# Designing a minibinder for norbelladine 4'-O-methyltransferase

The target is norbelladine 4'-O-methyltransferase from the daffodil, Narcissus pseudonarcissus. Its binding site consists mostly of loops, drawn from the N-terminal region and a later stretch rich in aromatic and acidic residues.

Target sequence: MGASQDDYSLVHKNILHSEDLLKYILETSAYPREHEQLKGLREVTEKHEWSSALVPADEGLFLSMLLKLMNAKRTIEIGVYTGYSLLTTALALPEDGKITAIDVNKSFFEIGLPFIQKAGVEHKINFIESEALPVLDQMLQEMKEEDLYDYAFVDADKSNYANYHERLVKLVRIGGAILYDNTLWYGSVAYPEYPGLYPEDEVDRLSFRNLNTFLAADPRVEISQVSIGDGVTICRRLY

Starting 64-residue binder: VSARREEVPVLRADGRTVFRPASELVLIDEEPAPGSRYRRVRDDAGEEQLVQLTPRGRLPANLR

The predicted pose of the binder on its target:
């Protein structure tokens, strides 16, 4: 029996365990100054049956701030969906900034594309409809020092994050940042066993537990796991 | 302790997650709040509890 449409209700990424506190944060600091095209994109996405994949606006603001503080110009994004985080990045980069955006499904990207175009930032984006590993492997083969990226954001197929890490740690410059979304998996990672999950969510829970342990011990990076959205782990490349 | 695969995650008032047997809980929301990560249930003692939705926004697989 397939899940009903009601099984995929709108939910917000939230590990605060306080819906009132999340609402306060969104309404005071994120929504009032949210770019109009980000707002429009978010609202269209919230009506879609896969709305749970949407990066929340407070996390988007955090990504924007990080990009600006580090003066990022060249970025990778793996996993685009309708493009909320992609548009956030494009707005945060300077006029000559460039984003390599990789997703297997262009049809979701096409939902966000009109908002990206109206924001005037489409020229910063190189969208590649592909599985990410072949693209990353080709980039490694062709890489020169001037081709290194400042920042990578990963929000895709969770079981592949470790594979992406092995490529990104070489593609992102020393001192650059690699960010993994969802690394707290709604708190389920804190428990050796977490009953009540469907098989696909349990596979992802285990993948995140393994990734989190690996990243914490990887000498090539230093990390900070931030409790925003559904957890964002920042890896800063050391060598 | 009981088999954990028959349990569901319940949010306590102090913000901690505990796991309770699904057989002790009955779903009572008719219309959940949009965007909520929780559904209301009633336990065998008649007390209302909050059950956490799955990462993808579904009721826990063991509930009911």
């Amino acid at each position: 029996m397939g899940a009903s449409q009601d099984d995929y209700s709108l939910v917000h990424k939230n590990i605060l365990h306080s819906e009132d506190l999340l609402k306060y944060i969104l309404e005071t600091s994120a929504y009032p100054r949210e770019h109009e095209q980000l707002k429009g994109l978010r609202e269209v996405t919230e009506k879609h049956e896969w709305s749970s994949a949407l990066v929340p606006a407070d996390e988007g603001l955090f990504l924007s701030m990080l990009l600006k503080l580090m003066n990022a110009k060249r970025t990778i994004e793996i996993g685009v969906y309708t493009g909320y985080s992609l548009l956030t990045t494009a707005l945060a980069l300077p006029e000559d900034g460039k984003i390599t955006a990789i997703d297997v499904n262009k049809s979701f990207f096409e939902i966000g594309l009109p908002f990206i175009q109206k924001a005037g930032v489409e020229h910063k984006i190189n969208f590649i409809e592909s599985e990410a590993l072949p693209v990353l492997d080709q980039m490694l083969q062709e890489m020169k020092e001037e081709d290194l990226y400042d920042y990578a954001f990963v929000d895709a197929d969770k079981s592949n994050y470790a594979n992406y890490h092995e490529r990104l740690v070489k593609l992102v410059r020393i001192g650059g940042a690699i960010l993994y979304d969802n690394t707290l998996w709604y708190g389920s990672v804190a428990y050796p066993e977490y009953p009540g999950l469907y098989p696909e969510d349990e596979v992802d829970r285990l993948s995140f537990r393994n990734l989190n342990t690996f990243l914490a011990a990887d000498p090539r990076v230093e990390i900070s796991q931030v409790s925003i959205g559904d957890g964002v782990t920042i890896c800063r490349r050391l060598y | 302790v009981s088999a954990r695969r028959e349990e569901v995650p319940v949010l306590r008032a102090d913000g901690r997650t505990v796991f309770r047997p699904a057989s002790e809980l009955v779903l009572i929301d008719e219309e959940p709040a949009p965007g909520s990560r929780y559904r209301r249930v009633r336990d065998d003692a008649g007390e209302e509890q909050l059950v956490q939705l799955t990462p993808r926004g579904r009721l826990p697989a063991n509930l009911r």

All structures here are modeled, so every effect on binding is a prediction rather than a measurement. Each variant is built from and compared with the parent sequence, the best design so far. Substitutions always belong to the binder, and target residues are marked as such.

## Around the target's Y191 to E200 stretch

Variant 1. Suppose someone swaps in E7->S/R58->V. Would that be an upgrade for binding?

Result: No, a large predicted downgrade. In the parent, E7 rests against target P195, while R58 lies on target Y198 and forms a salt bridge with target E200. The variant cannot be placed reliably. Valine lacks arginine's reach and charge, a plausible cost, but either substitution could be responsible.

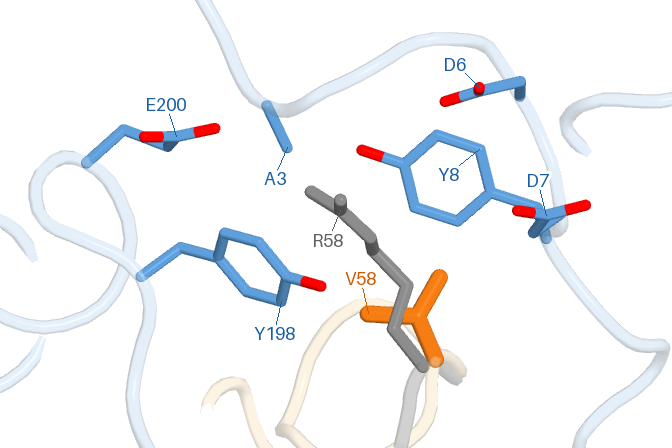
R58->V near target Y8, Y198 and E200, with the old side chain gray, the new one orange and target residues blue. Only one of the repeated predictions is pictured each time, with dashes for its possible hydrogen bonds; a bond that most other predictions lack is treated as absent in the text.

Variant 2. True or false: compared with the parent sequence, R4->K/L50->R changes binding very little.

Result: False; predicted binding improves. Loop residue R4 leans on target P195, whereas K4 only grazes target E193 and P195. Strand position 50 has no steady partner before or after, so the contacts do not explain the gain. Both substitutions carry forward.

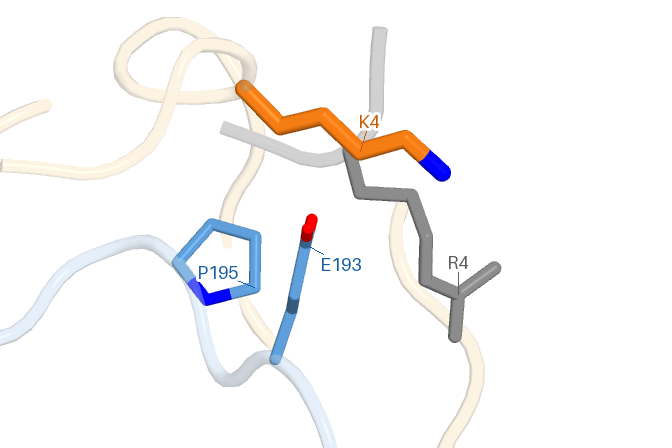
R4->K beside target E193 and P195.

Variant 3. Please excuse the basic question, but what does F19->L/R37->Q do to affinity?

Result: It sharply reduces predicted affinity. Strand residue F19 spans target Y191, Y194 and P195; leucine keeps only the proline. Loop residue R37 lies against target V11 and Y186; glutamine instead hydrogen-bonds to the backbone of target N14. Lost tyrosine packing at both positions is a likely cause.

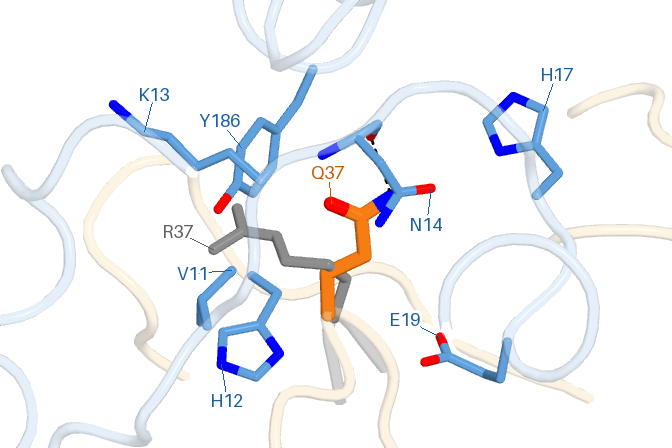
R37->Q among target V11, N14 and Y186.

Variant 4. Would swapping in K4->R/R40->K/R50->L be an upgrade?

Result: No, a modeled downgrade. This is the starting binder plus K40. R4 settles back onto target P195, and strand positions 40 and 50 still make no steady contact. R56 even gains contacts with target Y8 and S52, leaving the decline unexplained.

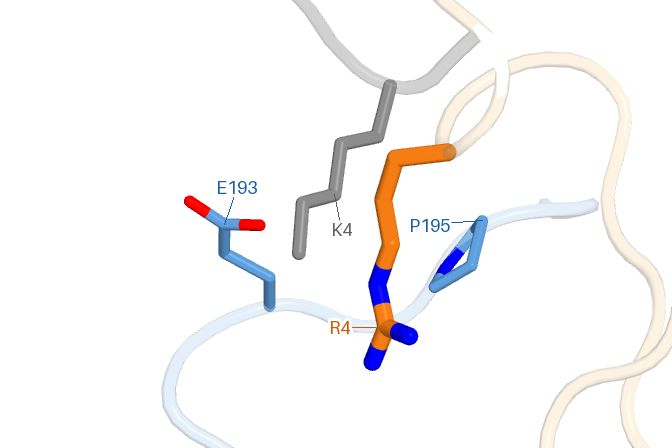
K4->R beside target E193 and P195.

Variant 5. True or false: P9->H/R40->K/R50->L changes binding very little.

Result: True, as computed. On the first strand, H9 keeps proline's contact with target Y194, adds a hydrogen bond to it and reaches target Y191. Positions 40 and 50 remain without partners. Losses elsewhere, including R56 against target W185, may offset the gains. The parent stays.

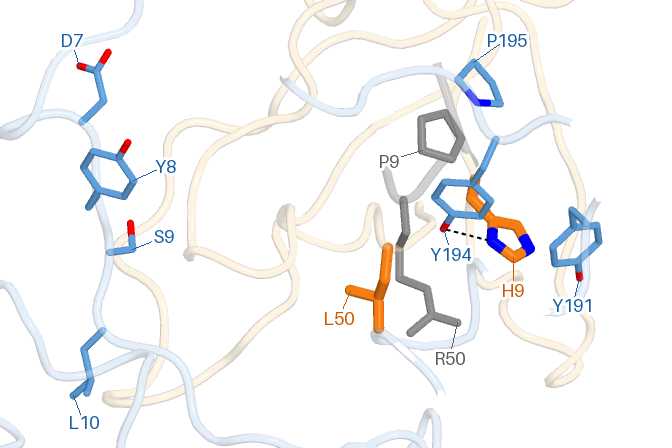
P9->H/R50->L with target Y8, Y191, Y194 and P195.

## The target's N-terminal region and nearby tyrosines

Variant 6. What does S2->Y/R37->Y/P60->Q do to affinity?

Result: It greatly reduces expected affinity. Among these loop residues, the parent's S2 has no steady partner, R37 contacts target V11 and Y186, and P60 sits on target G196. No dependable binding arrangement emerges. A rigid ring may replace flexible arginine poorly, though that change is not isolated.

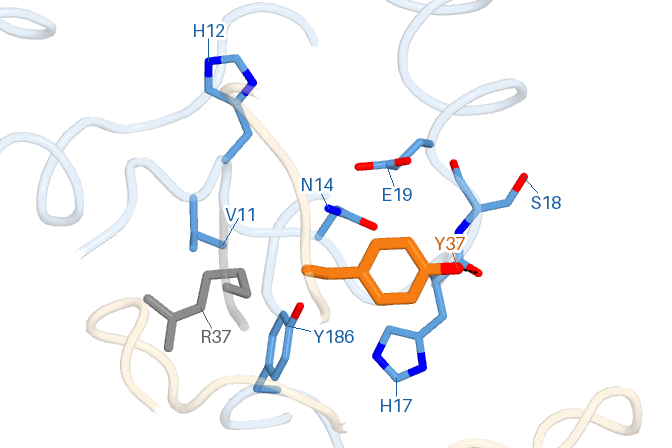
R37->Y near target V11, H12 and Y186.

Variant 7. Suppose the binder takes P34->R/G35->L/Y38->I. Is that an upgrade?

Result: No, a predicted downgrade. R34 brings positive charge near target K47. L35 loses glycine's backbone hydrogen bond with target H12, and I38, lacking a hydroxyl, loses tyrosine's bond to target H17. The binder shifts. Repulsion and missing hydrogen bonds along this loop and strand may both contribute.

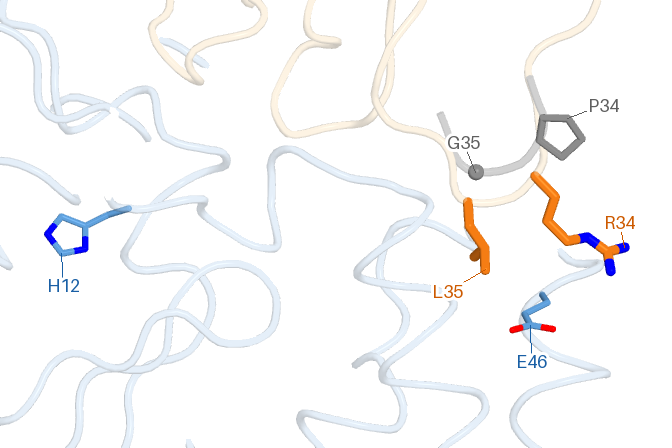
P34->R/G35->L with target H12 and E46.

Variant 8. True or false: T17->W/R58->V/A61->T makes little difference to binding.

Result: False; modeled binding deteriorates badly, and placement becomes uncertain. The parent's T17 and A61 make backbone hydrogen bonds to target Y191 and G196 respectively, while R58 pairs with target E200 and D201. R58->V also appears in variant 1, making it a suspect, although tryptophan's bulk could matter too.

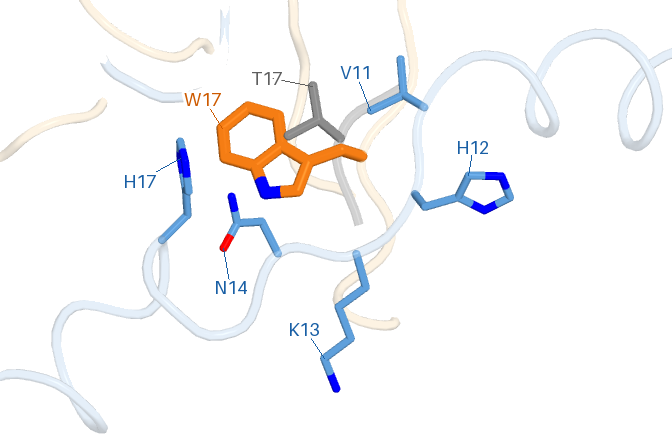
T17->W near target H12, N14 and H17, with the old binder overlaid on the new pose.

Variant 9. A basic question: what does S2->K/R39->V do to affinity?

Result: It leaves predicted affinity about the same. Neither loop position 2 nor strand position 39 steadily touches the target in either design. Elsewhere, P34 gains a backbone bond with target A3, while Q52 loses its bond to target Y194, perhaps an even trade. Neither substitution is kept.

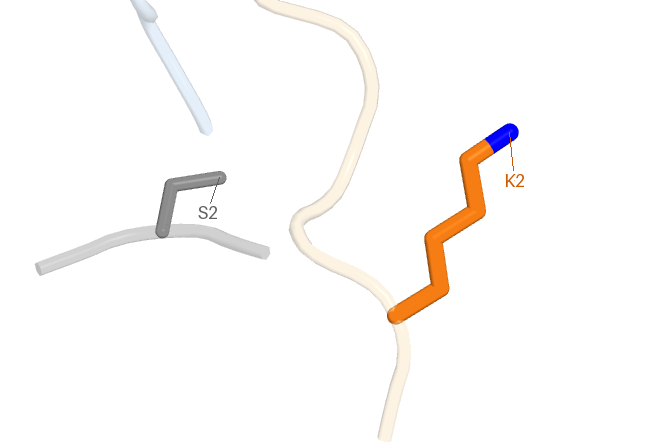
S2->K with the old binder overlaid on the new pose and no target residue close enough to draw.

Variant 10. Would R37->L/R58->W be an upgrade for binding?

Result: No, a steep computed downgrade, with no trustworthy placement. Both loop arginines lie against target tyrosines, Y186 and Y198 respectively, and R58 also pairs with target acids. Hydrophobic replacements could offer packing but no charge, which suggests that nonpolar surface alone is insufficient at one or both positions.

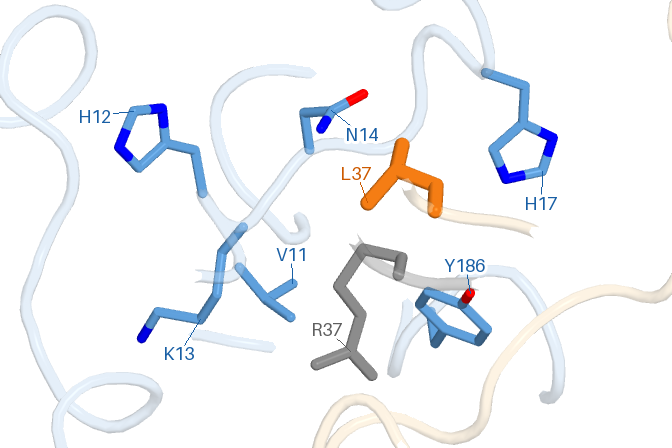
R37->L near target V11, H12 and Y186.

## The target's G196 loop and H17

Variant 11. True or false: E7->T/A61->V changes binding very little.

Result: True, in the prediction. T7 only brushes target P195 and G196. V61 retains alanine's backbone bond with target G196 and its contact with target Y198, and adds packing against that glycine. The binder shifts and K4 pairs with target E193, without net benefit. The parent stays.

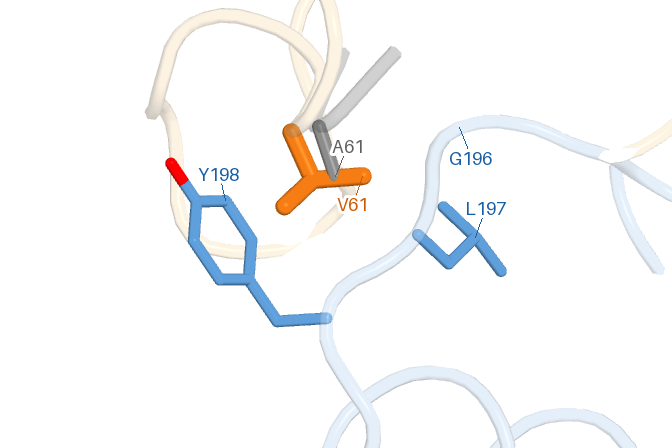
A61->V beside target G196, L197 and Y198.

Variant 12. What happens to affinity with P9->V/T17->F/F19->R?

Result: Predicted affinity falls sharply. V9 still touches target Y194, but position 17 leaves target Y191 for target H17, which binder L11 no longer contacts. R19 bonds to the backbone of target E193 and gives up phenylalanine's packing on target Y191 and Y194. As in variant 3, losing aromatic contact probably hurts.

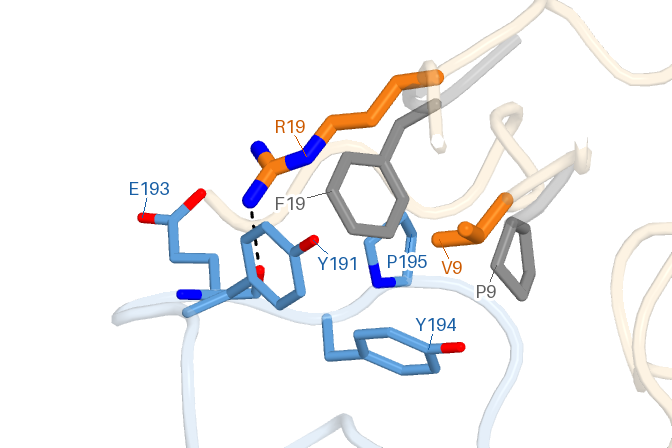
P9->V/F19->R with target Y191, E193, Y194 and P195.

Variant 13. Suppose someone introduces Y38->S/E48->F/T54->K. Is binding upgraded?

Result: No, it is heavily downgraded in the model, and no reliable complex emerges. The parent's Y38 bonds to target H17, T54 nestles against target L197 and Y198, and E48 has no steady partner. Serine may be too short for that bond, and lysine too long and charged for that nonpolar patch.

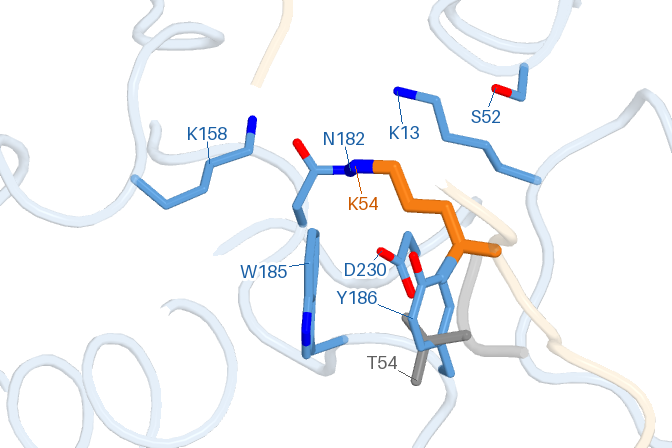
T54->K near target K13, W185 and Y186, with the old binder overlaid on the new pose.

Variant 14. True or false: L11->H/A61->N hardly changes binding.

Result: False; expected binding deteriorates. Both polar replacements keep the old contacts and add hydrogen bonds, H11 to the backbone of target H17 and N61 to that of target L197. However, T17 loses its packing on target Y191, and Q52 its bond to target Y194. The new bonds may not repay these losses and the cost of shedding water.

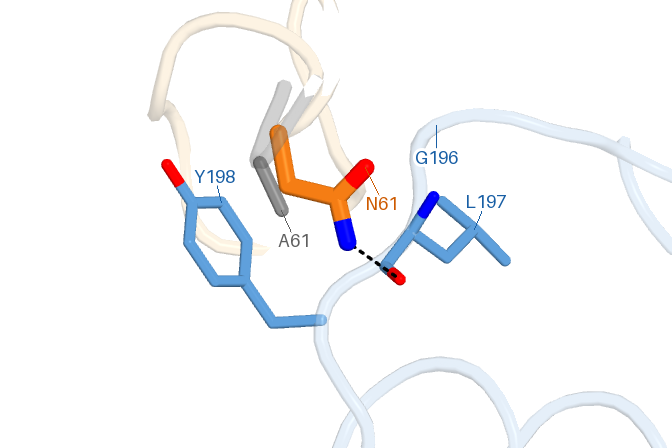
A61->N beside target G196, L197 and Y198.

## The binder's N-terminal segment and surrounding loops

Variant 15. Forgive the simple question, but what does A3->P/E6->D/P9->R do to affinity?

Result: It raises predicted affinity. P3 rests on target Y191 and P195, where alanine has no steady contact. Position 6 remains free, and R9 trades proline's packing on target Y194 for light contacts across that area. The binder shifts, and S2 bonds to the backbone of target E193. Proline stacks well on aromatic rings and may help, but its effect is not isolated. All three substitutions carry forward.

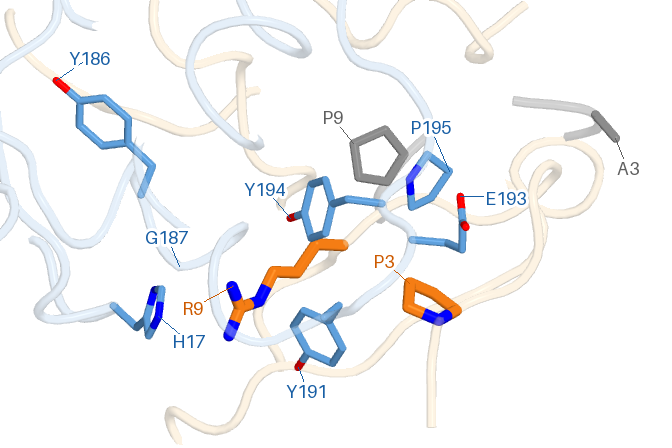
A3->P/P9->R with target Y186, Y191, Y194 and P195.

Variant 16. Would F19->L/R37->F upgrade this parent sequence?

Result: No, it is a large predicted downgrade, with no dependable placement. In the parent, F19 lies on target Y191 and Y194, and R37 now also hydrogen-bonds to the backbone of target H12. Leucine lacks the aromatic ring and phenylalanine's side chain cannot donate such a bond, so either could be costly.

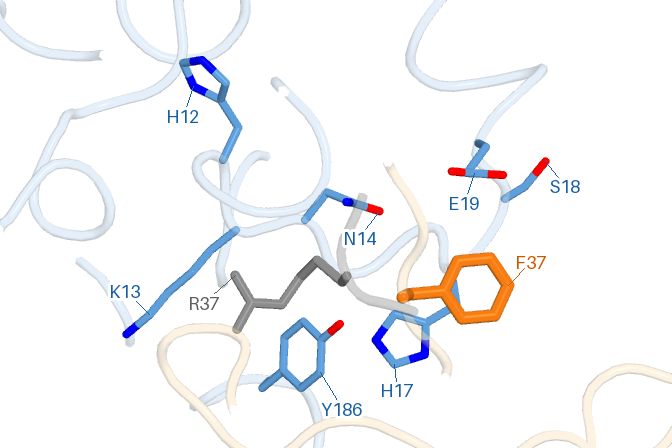
R37->F near target H12, H17 and Y186.

Variant 17. True or false: D14->S/R40->K/Q49->M changes binding very little.

Result: False; computed binding deteriorates. None of these positions steadily contacts the target before or after. Yet the binder shifts, R37 loses its contacts with target V11 and H12, and Y38 loses its bond to target H17. The effect appears indirect.

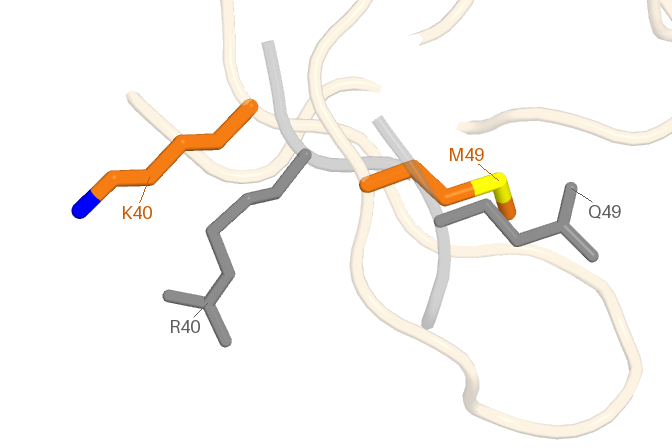
R40->K/Q49->M, with no target residue close enough to draw.

Variant 18. What does R5->P/A13->N/R40->K do to affinity?

Result: It raises predicted affinity slightly. Loop position 5 only skims target P195 as either residue, and positions 13 and 40 have no steady partners. The contacts offer no explanation, though proline might stiffen the N-terminal loop. All three substitutions carry forward.

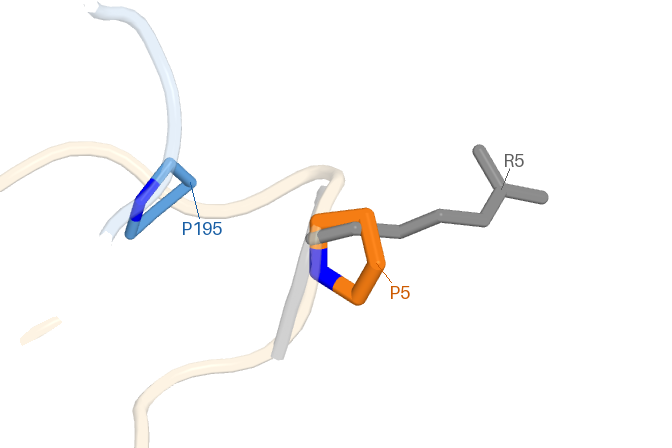
R5->P beside target P195.

Variant 19. Suppose someone swaps in R9->Y/T54->W/G57->W. Would that be an upgrade?

Result: No, a severe modeled downgrade, and the binder's position becomes uncertain. The parent's R9 makes only light contacts, T54 sits on target Y198, and G57 shares a backbone bond with target S9. Two tryptophans may overcrowd this loop, and replacing glycine may restrict its shape.

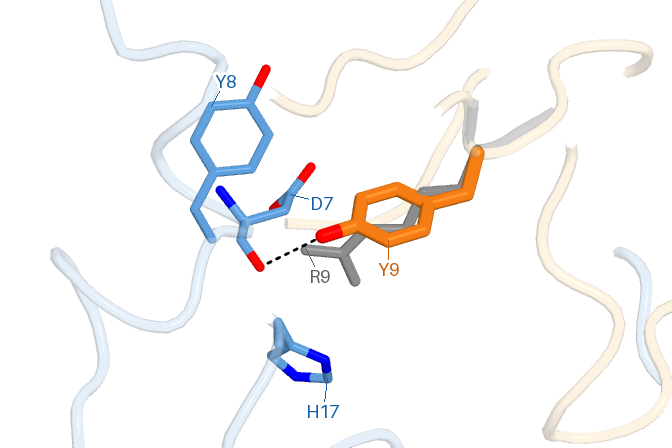
R9->Y near target D7, Y8 and H17, with the old binder overlaid on the new pose.

## The whole interface

The best design is variant 18, carrying A3->P/R4->K/R5->P/E6->D/P9->R/A13->N/R40->K/L50->R. It is predicted to bind far better than the starting binder, with moderate confidence in the modeled interface.

Final sequence: VSPKPDEVRVLRNDGRTVFRPASELVLIDEEPAPGSRYRKVRDDAGEEQRVQLTPRGRLPANLR

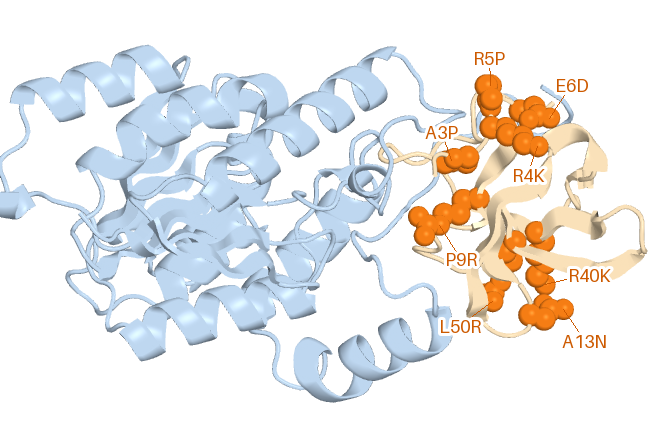
The final complex, with the target pale blue, the binder pale orange and side chains that differ from the start as orange spheres.

The predictions favor rings against the target's tyrosine-rich loop: binder P3 on target Y191 and P195, and binder F19 on target Y191 and Y194. Toward the target's N-terminus, they favor polar contacts. Binder G35 and the long, flexible R37 bond to the backbone of target H12, binder Y38 bonds to target H17, and binder R50 pairs with target E19.

In the binder's C-terminal loop, they favor compact T54 and P55 against the target's aromatic surface, R56 for salt bridges with target D201 and D204, and glycine at 57. Arginine also appears preferred at 58, where it ends up lying against target Y8 and Y198. Alanine or valine at 61 suits the backbone bond with target G196.

The predictions argue against replacing binder F19, R37, Y38 or R58, or enlarging T54. Every variant that does so fares worse, although always alongside other substitutions. Extra hydrogen bonds do not guarantee better predicted binding, particularly when existing contacts are lost in exchange.